User: The target is bacterial 3-dehydroquinate dehydratase: MKILVVNGPNLNLLGTREPEIYGTVSMEELKGMIAGRALQIGAEVEFFQSNQEGEIIDFIHRYRDADGMIINPAALTHTSFAIRDAISAVDMTAVEVHLSNIHSREEFRRISLIAPVCIGQISGFGIGSYFLGLEALVNHLGKGNTPGVGNV

The starting binder is a nanobody, numbered sequentially along its chain: EVQLVESGGGLVQPGGSLRLSCAASGRTGSNYIMAWFRQAPGQEREFVAGISQRFDLTLYADSVRGRFTNSRDNSKNTLYLQMNSLRAEDTAVYYCAALGGLNLDWNYILRNADYWGQGTLVTVSS

Predicted structure:
């Protein structure tokens, strides 16, 4: 099972700036933790991060044969019809994730243009949102079910 | 209501080992994150190691990775920190913390922990 993990603008700085707001786990640490957890539940992951909307779209197109995607679009959540359309165009099974609870913030952060084309959204659990998203996606796809895999 | 009691601190020479224990009384369930923090004199409290039973994950600060091992005994409701290759900079009061929920960020845990122990002193003396 192949799962994409896509991170939008500024997430390359995770763990290095504003730790009281964004946490202290680096993007490299998070990748390792997600890869390790994915392996335990029968999936392999392909990571991508970009500050550029177009690069994210091109990545989704390039890896359109993946089984699913976890996406944290960051600020592009609220503005990118283009990413929304890319997900739909390749019929990607996607879960949207966020570190912070976007619904407890400014009114303009409460609307996600990405969520309507995803199977669900997980928001406000810090890096835990990625692990919950991975679990939800793998369960939805019905992949990674082997004897004993239900240990999640 | 949970009470956390740390033990196992003491004086040790550089290169030595200690094993810290954090005994939890009350119900912590699998959705609690358990973590070790430490505070040297005049310093801010810093993350050492954390464990999430829900996600089967252990997180370590870079300064202790490879030297410290965090583990949990569910039958005793006890968190352990095995500290090997101890250095002078490991001298601190070590605190156990517990947070209900699923957030694995140490800064979030530091600000939002539901319970703290009273601490156990580790002195690494050369």

Advisor: Every structure and every change in binding discussed here comes from prediction, not measurement.

User: What does D56E+D105G do to the nanobody?

Advisor: Predicted affinity falls, so the starting design stays. Binder D56 only grazes target R37 and Q40, whereas D105 hydrogen-bonds to the backbone of target G23 and T24. Glycine has no side chain to offer that loop, a plausible cost, but the mutant has no reliable pose and the two replacements cannot be separated.

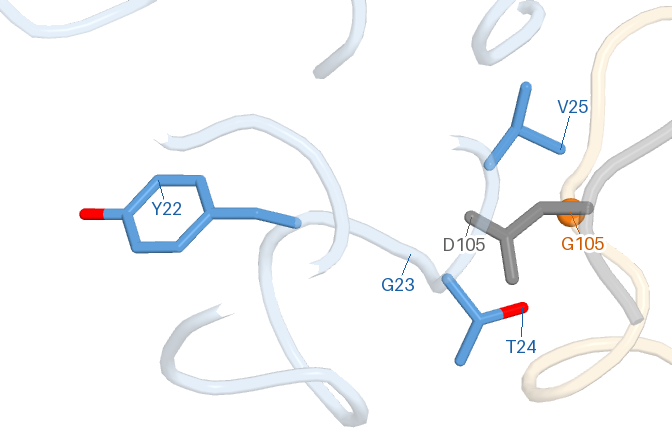
D105G is overlaid on the earlier pose near target G23 and T24, with the old side chain gray, the new residue orange and target residues blue. Throughout, dashed lines are the polar contacts of just the one model drawn; the discussion ignores those that don't recur across predictions.

User: How about L102Y+N103L?

Advisor: The predicted effect is negative, and neither replacement is kept. In the starting CDR3 loop, L102 rests on target L132 and N103 on target F125. Tyrosine adds bulk and a hydroxyl, while leucine removes a polar amide. The mutant's placement is too uncertain to show which matters.

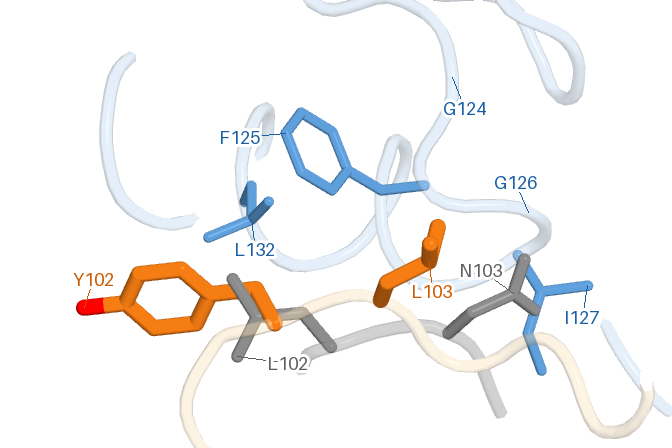
L102Y+N103L is shown with target F125, I127 and L132.

User: And F55W+L102F?

Advisor: Predicted affinity rises, making this the best design so far. In CDR2, F55 lies against target F131 and L132. W55 keeps both, reaches target R37 and G128, and hydrogen-bonds to target E135. Tryptophan's broader ring and NH donor seem suited to a hydrophobic patch with an acidic edge. Binder F102 meets target L132 as leucine does, and may also contribute.

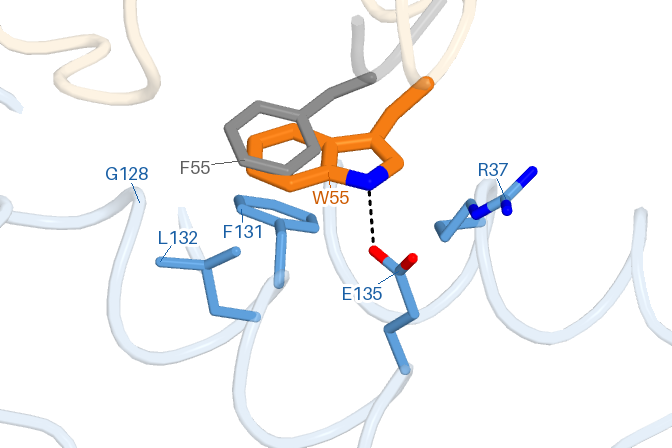
F55W is shown among target R37, G128, F131, L132 and E135.

User: Building on that, what happens with F102S+L104Y?

Advisor: Predicted affinity is far lower, and the pair is dropped. Binder F102 covers target L132, while L104 sits against target I127 and F131. Serine probably gives up hydrophobic contact and tyrosine may crowd its site, though there is no dependable pose to confirm either.

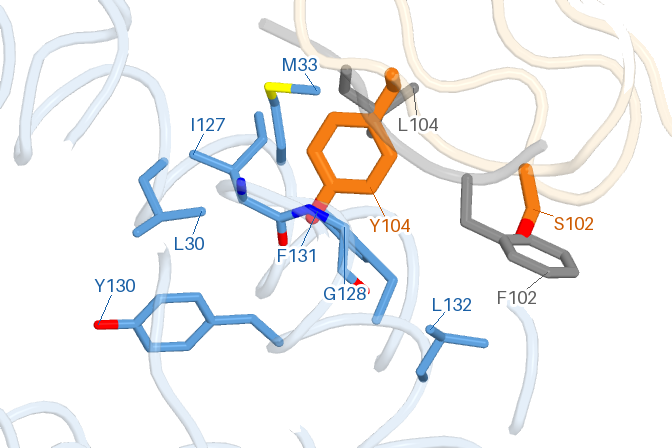
F102S+L104Y is overlaid on the earlier pose near target I127, F131 and L132.

User: What about W55V+L104F?

Advisor: This mutant is expected to reduce affinity greatly, so W55 and L104 stay. Valine has neither tryptophan's reach across target R37, F131 and L132 nor its donor for target E135. Phenylalanine keeps binder position 104 hydrophobic but changes the shape presented to target I127 and F131. Either could hurt, and the mutant cannot be placed with confidence.

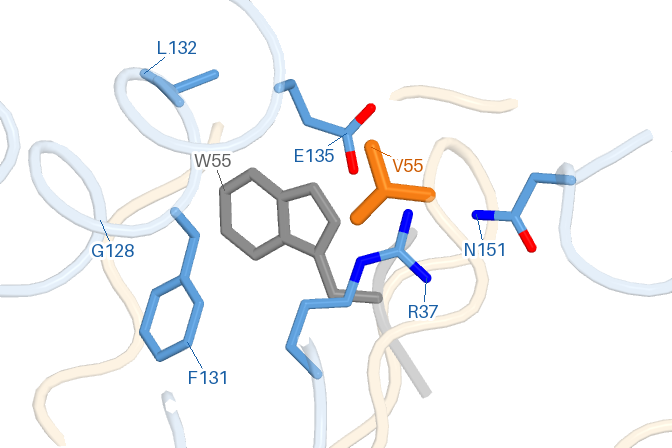
W55V is shown with target R37, F131, L132 and E135.

User: How does L59I+L104A fare?

Advisor: Predicted affinity falls sharply, and both replacements are discarded. Binder L59 only brushes target M33, while L104 fits against target I127 and F131. Shortening it to alanine could leave that hydrophobic surface uncovered. This is an inference, since the new pose is uncertain and L59I comes with it.

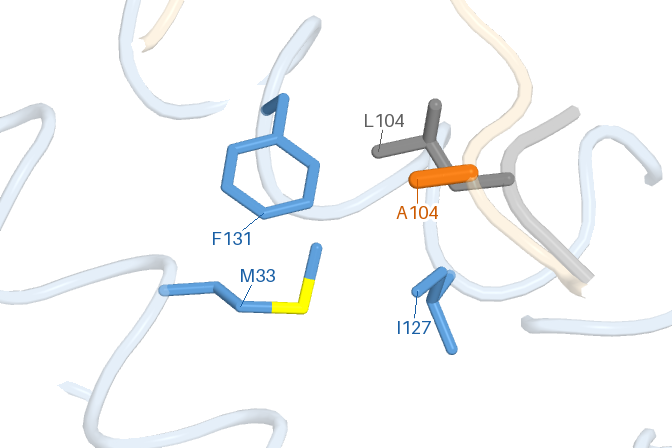
L104A is shown beside target M33, I127 and F131.

User: What is the effect of R54K+L59K?

Advisor: Predicted affinity is lower, so the best design so far is unchanged. Binder K54 preserves arginine's salt bridge to target E135. K59 trades a glancing contact with target M33 for packing on target V25 and a salt bridge to target E29. Elsewhere, binder W55 gains a backbone hydrogen bond to target Q40 but loses target G128, and binder L104 loses target I127. The lost packing may outweigh the polar gains.

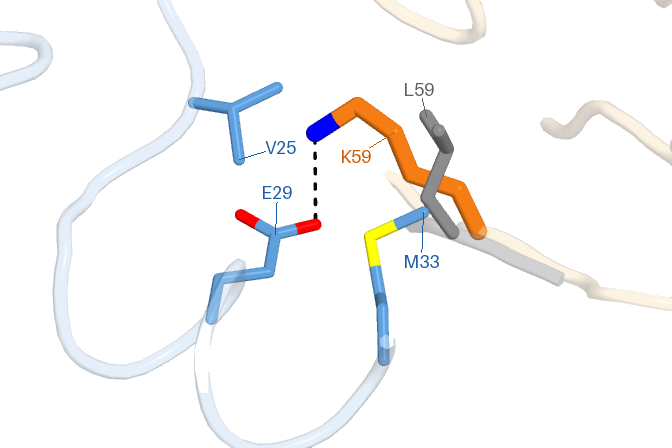
L59K is shown with target V25, E29 and M33.

User: And L57I alone?

Advisor: The predicted effect is positive, and I57 is carried forward. Both side chains at this CDR2 position touch target M33, R37 and F131, so the contacts do not explain the gain. Isoleucine branches closer to the backbone and may simply fit that surface better.

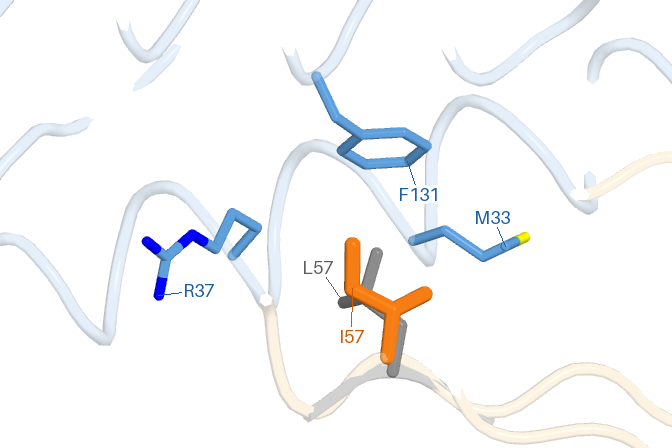
L57I is shown against target M33, R37 and F131.

User: What about I57M at the same position?

Advisor: Predicted affinity falls, so isoleucine remains. Methionine retains target M33 and F131 but loses target R37, which both leucine and isoleucine reach. A branched side chain seems to fill this site better than a flexible, unbranched one.

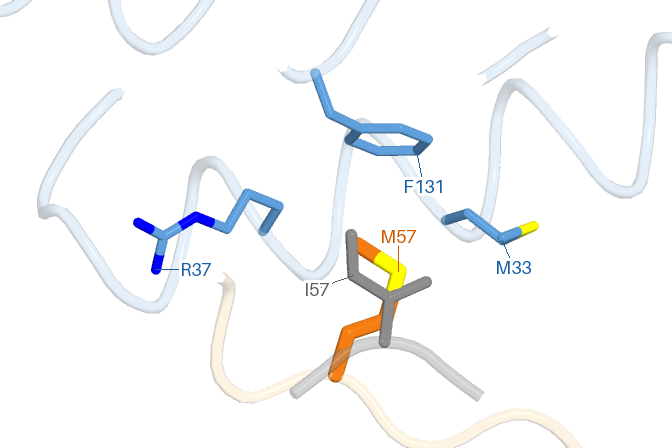
I57M is shown against target M33, R37 and F131.

User: What does D105K do?

Advisor: It is expected to reduce affinity substantially and is not kept. Binder D105 nestles against target G23 and hydrogen-bonds to target T24, including its backbone. The longer, positive lysine instead contacts target I21 and G126 and bonds to the backbone of target G124. The pose shifts, and binder W55 and I57 both lose target R37. New contacts from binder R65 to target T24 and binder L104 to target G128 apparently do not compensate.

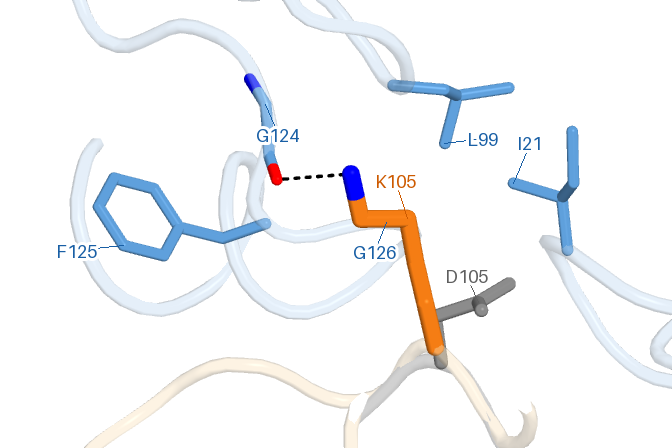
D105K is shown near target I21, G124 and G126, with the old binder overlaid on the new pose.

User: How about L59K+F102L?

Advisor: Predicted affinity is much lower, and the pair is set aside. Binder K59 again exchanges target M33 for V25 and a salt bridge with E29. Binder L102 still touches target L132, though without an aromatic face. Both mutants containing K59 lose ground, suggesting that its salt bridge offers little, but neither isolates it.

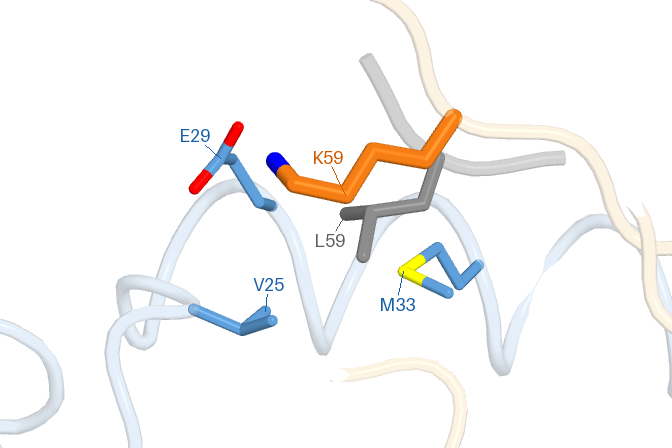
L59K is shown beside target V25, E29 and M33.

User: What happens with D56N+N107G?

Advisor: Predicted affinity is higher, and this becomes the best design so far. Two faint contacts turn into backbone hydrogen bonds, from binder N56 to target Q40 and from binder G107 to target T24. Binder F102 also gains target F125, while D105 adds packing and a backbone bond with target V25. Glycine's flexibility may let CDR3 settle against the target loop, although removing the charge at position 56 could matter too.

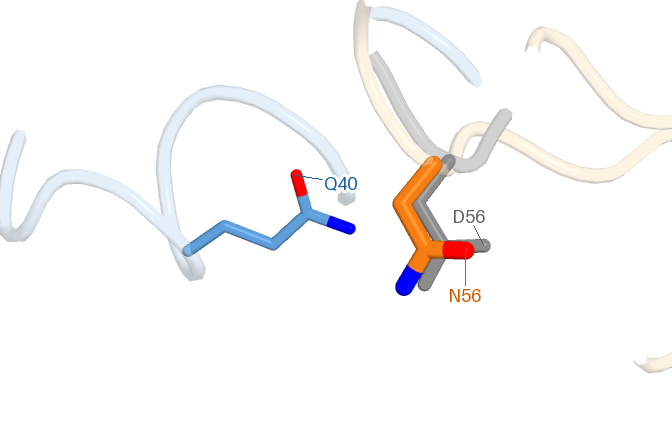
D56N is shown with target Q40.

User: What if W55F restores the original residue?

Advisor: The predicted effect is negative, so tryptophan stays. Phenylalanine holds on to target F131 and L132 but loses target R37 and the hydrogen bond to target E135, even as binder N56 gains packing on target Q40. This single replacement supports a contribution from W55 itself, probably through its larger surface and ring NH.

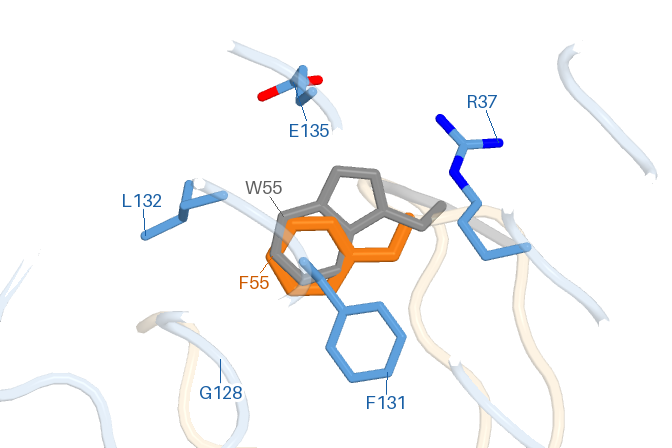
W55F is shown among target R37, F131, L132 and E135.

User: And N56H+I57W?

Advisor: Predicted affinity falls steeply, and neither is retained. Binder H56 only skims target R37 and Q40, without the backbone bond to Q40. W57 keeps target M33 and F131 but loses R37, and binder L59 loses target M33. Binder D62 is no longer near the like-charged target E29, but that relief appears insufficient. Two larger rings may be too much for this stretch of CDR2.

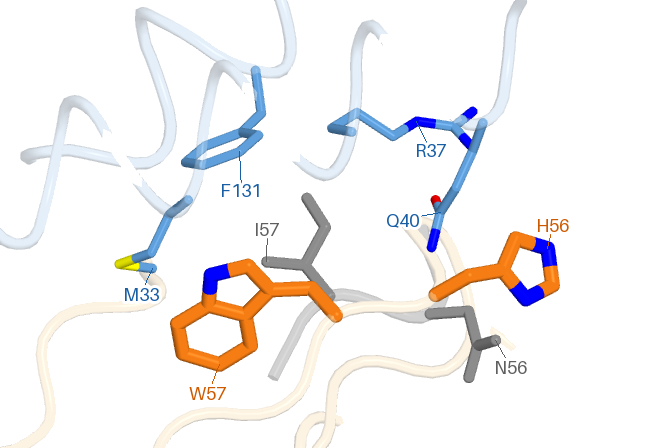
N56H+I57W is shown with target M33, R37, Q40 and F131.

User: How does W55L+N103Y fare?

Advisor: The predicted effect is strongly negative, so the mutant is dropped. Leucine cannot supply W55's hydrogen bond to target E135 and offers less surface to target R37, F131 and L132. Tyrosine puts a large ring where binder N103 meets target F125. With no trustworthy pose, the share of each is unknown.

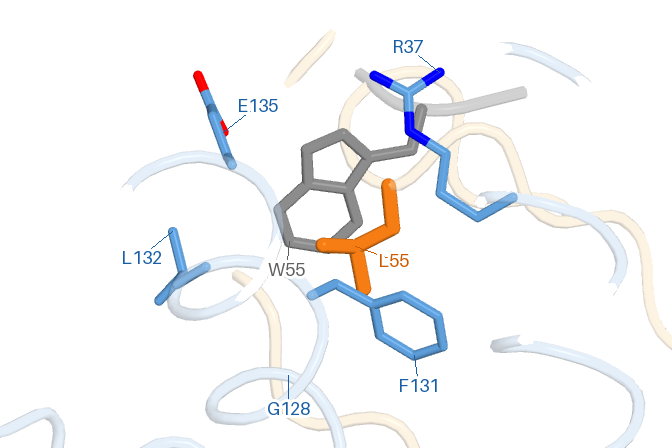
W55L is overlaid on the earlier pose near target R37, F131, L132 and E135.

User: What about L59S+G100R?

Advisor: This pair is expected to enhance affinity, and both are carried forward. Binder L59 lies against target E29 and M33, whereas the small serine hardly reaches M33. In CDR3, neither G100 nor R100 makes a lasting target contact. Binder D105 gains target I127, and binder D62 no longer sits close to target E29. The benefit may be indirect, through better loop packing or less repulsion, and cannot be assigned to either replacement.

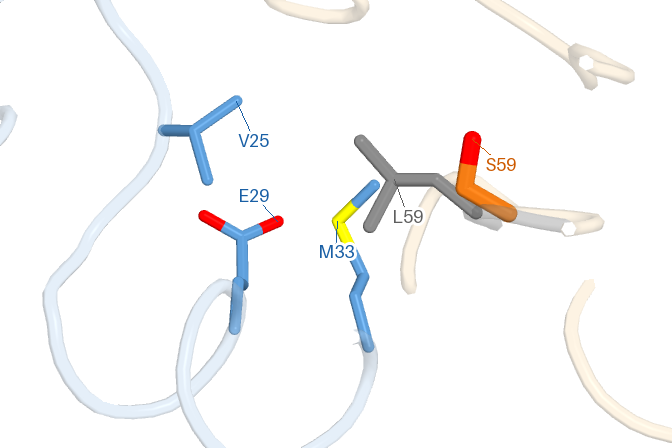
L59S is shown with target V25, E29 and M33.

User: What does R27K+F102K do?

Advisor: Predicted affinity is far lower, so the best design so far stands. R27, in CDR1, has no consistent contact with the target, but binder F102 lies on target F125 and L132. A charged lysine on that hydrophobic patch is the likelier cause, although the mutant's pose is unresolved and neither replacement appears alone.

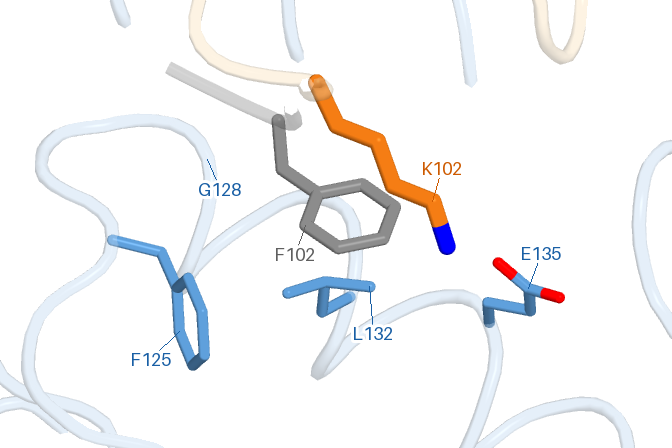
F102K is overlaid on the earlier pose near target F125, L132 and E135.

User: And T58I?

Advisor: Predicted affinity is essentially unchanged, and T58 stays. Neither threonine nor isoleucine at this CDR2 position engages the target steadily, which fits the neutral result.

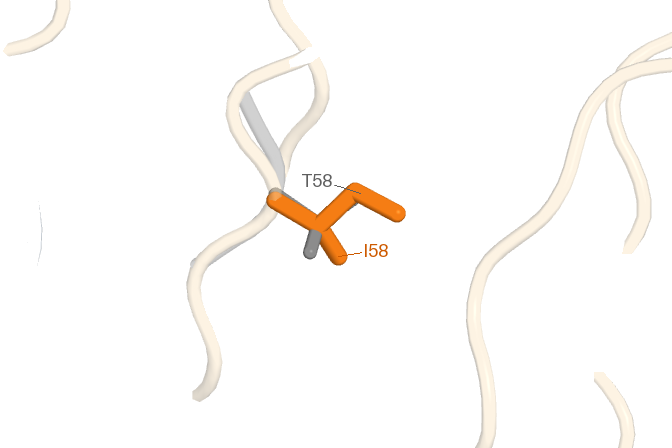
T58I is shown with no target residue close enough to draw.

User: Which design is best overall?

Advisor: It carries F55W+D56N+L57I+L59S+G100R+L102F+N107G. Its predicted affinity is far higher than the starting design's, and its interface is modelled with moderate confidence.

Its sequence is: EVQLVESGGGLVQPGGSLRLSCAASGRTGSNYIMAWFRQAPGQEREFVAGISQRWNITSYADSVRGRFTNSRDNSKNTLYLQMNSLRAEDTAVYYCAALRGFNLDWGYILRNADYWGQGTLVTVSS

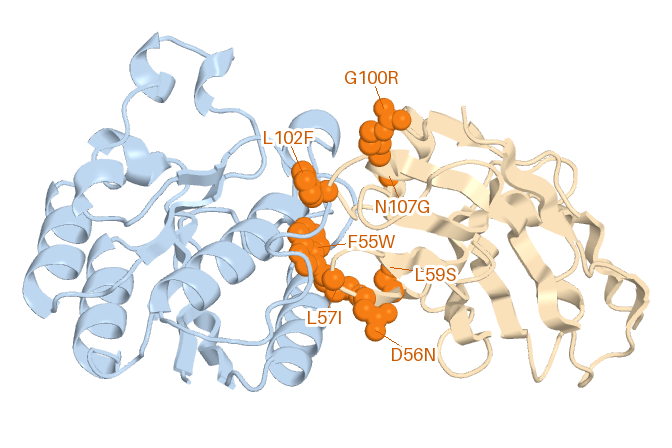
The final complex shows the target in pale blue and the binder in pale orange, with side chains that differ from the start as orange spheres.

User: What does this target want from a binder?

Advisor: The predictions favor well-fitted hydrophobic side chains over target M33, F125, I127, F131 and L132. The clearest evidence is for tryptophan at binder position 55, which also bonds to target E135, and isoleucine at 57. F102 and L104 complete that cover, though their support comes from paired replacements.

Around this patch, the predictions favor polar contacts: binder R54 pairs with target E135, N56 makes a backbone bond to target Q40, and the short D105 and flexible G107 hold the target loop around T24. Binder N103 rests on target F125 and W106 on target T24.

They argue against smaller side chains at 55, methionine at 57, and glycine or lysine at 105. Paired replacements also caution against bulky rings at 56 and 57, polar or charged residues at 102, resizing L104, and adding lysine at 59 merely to gain a salt bridge.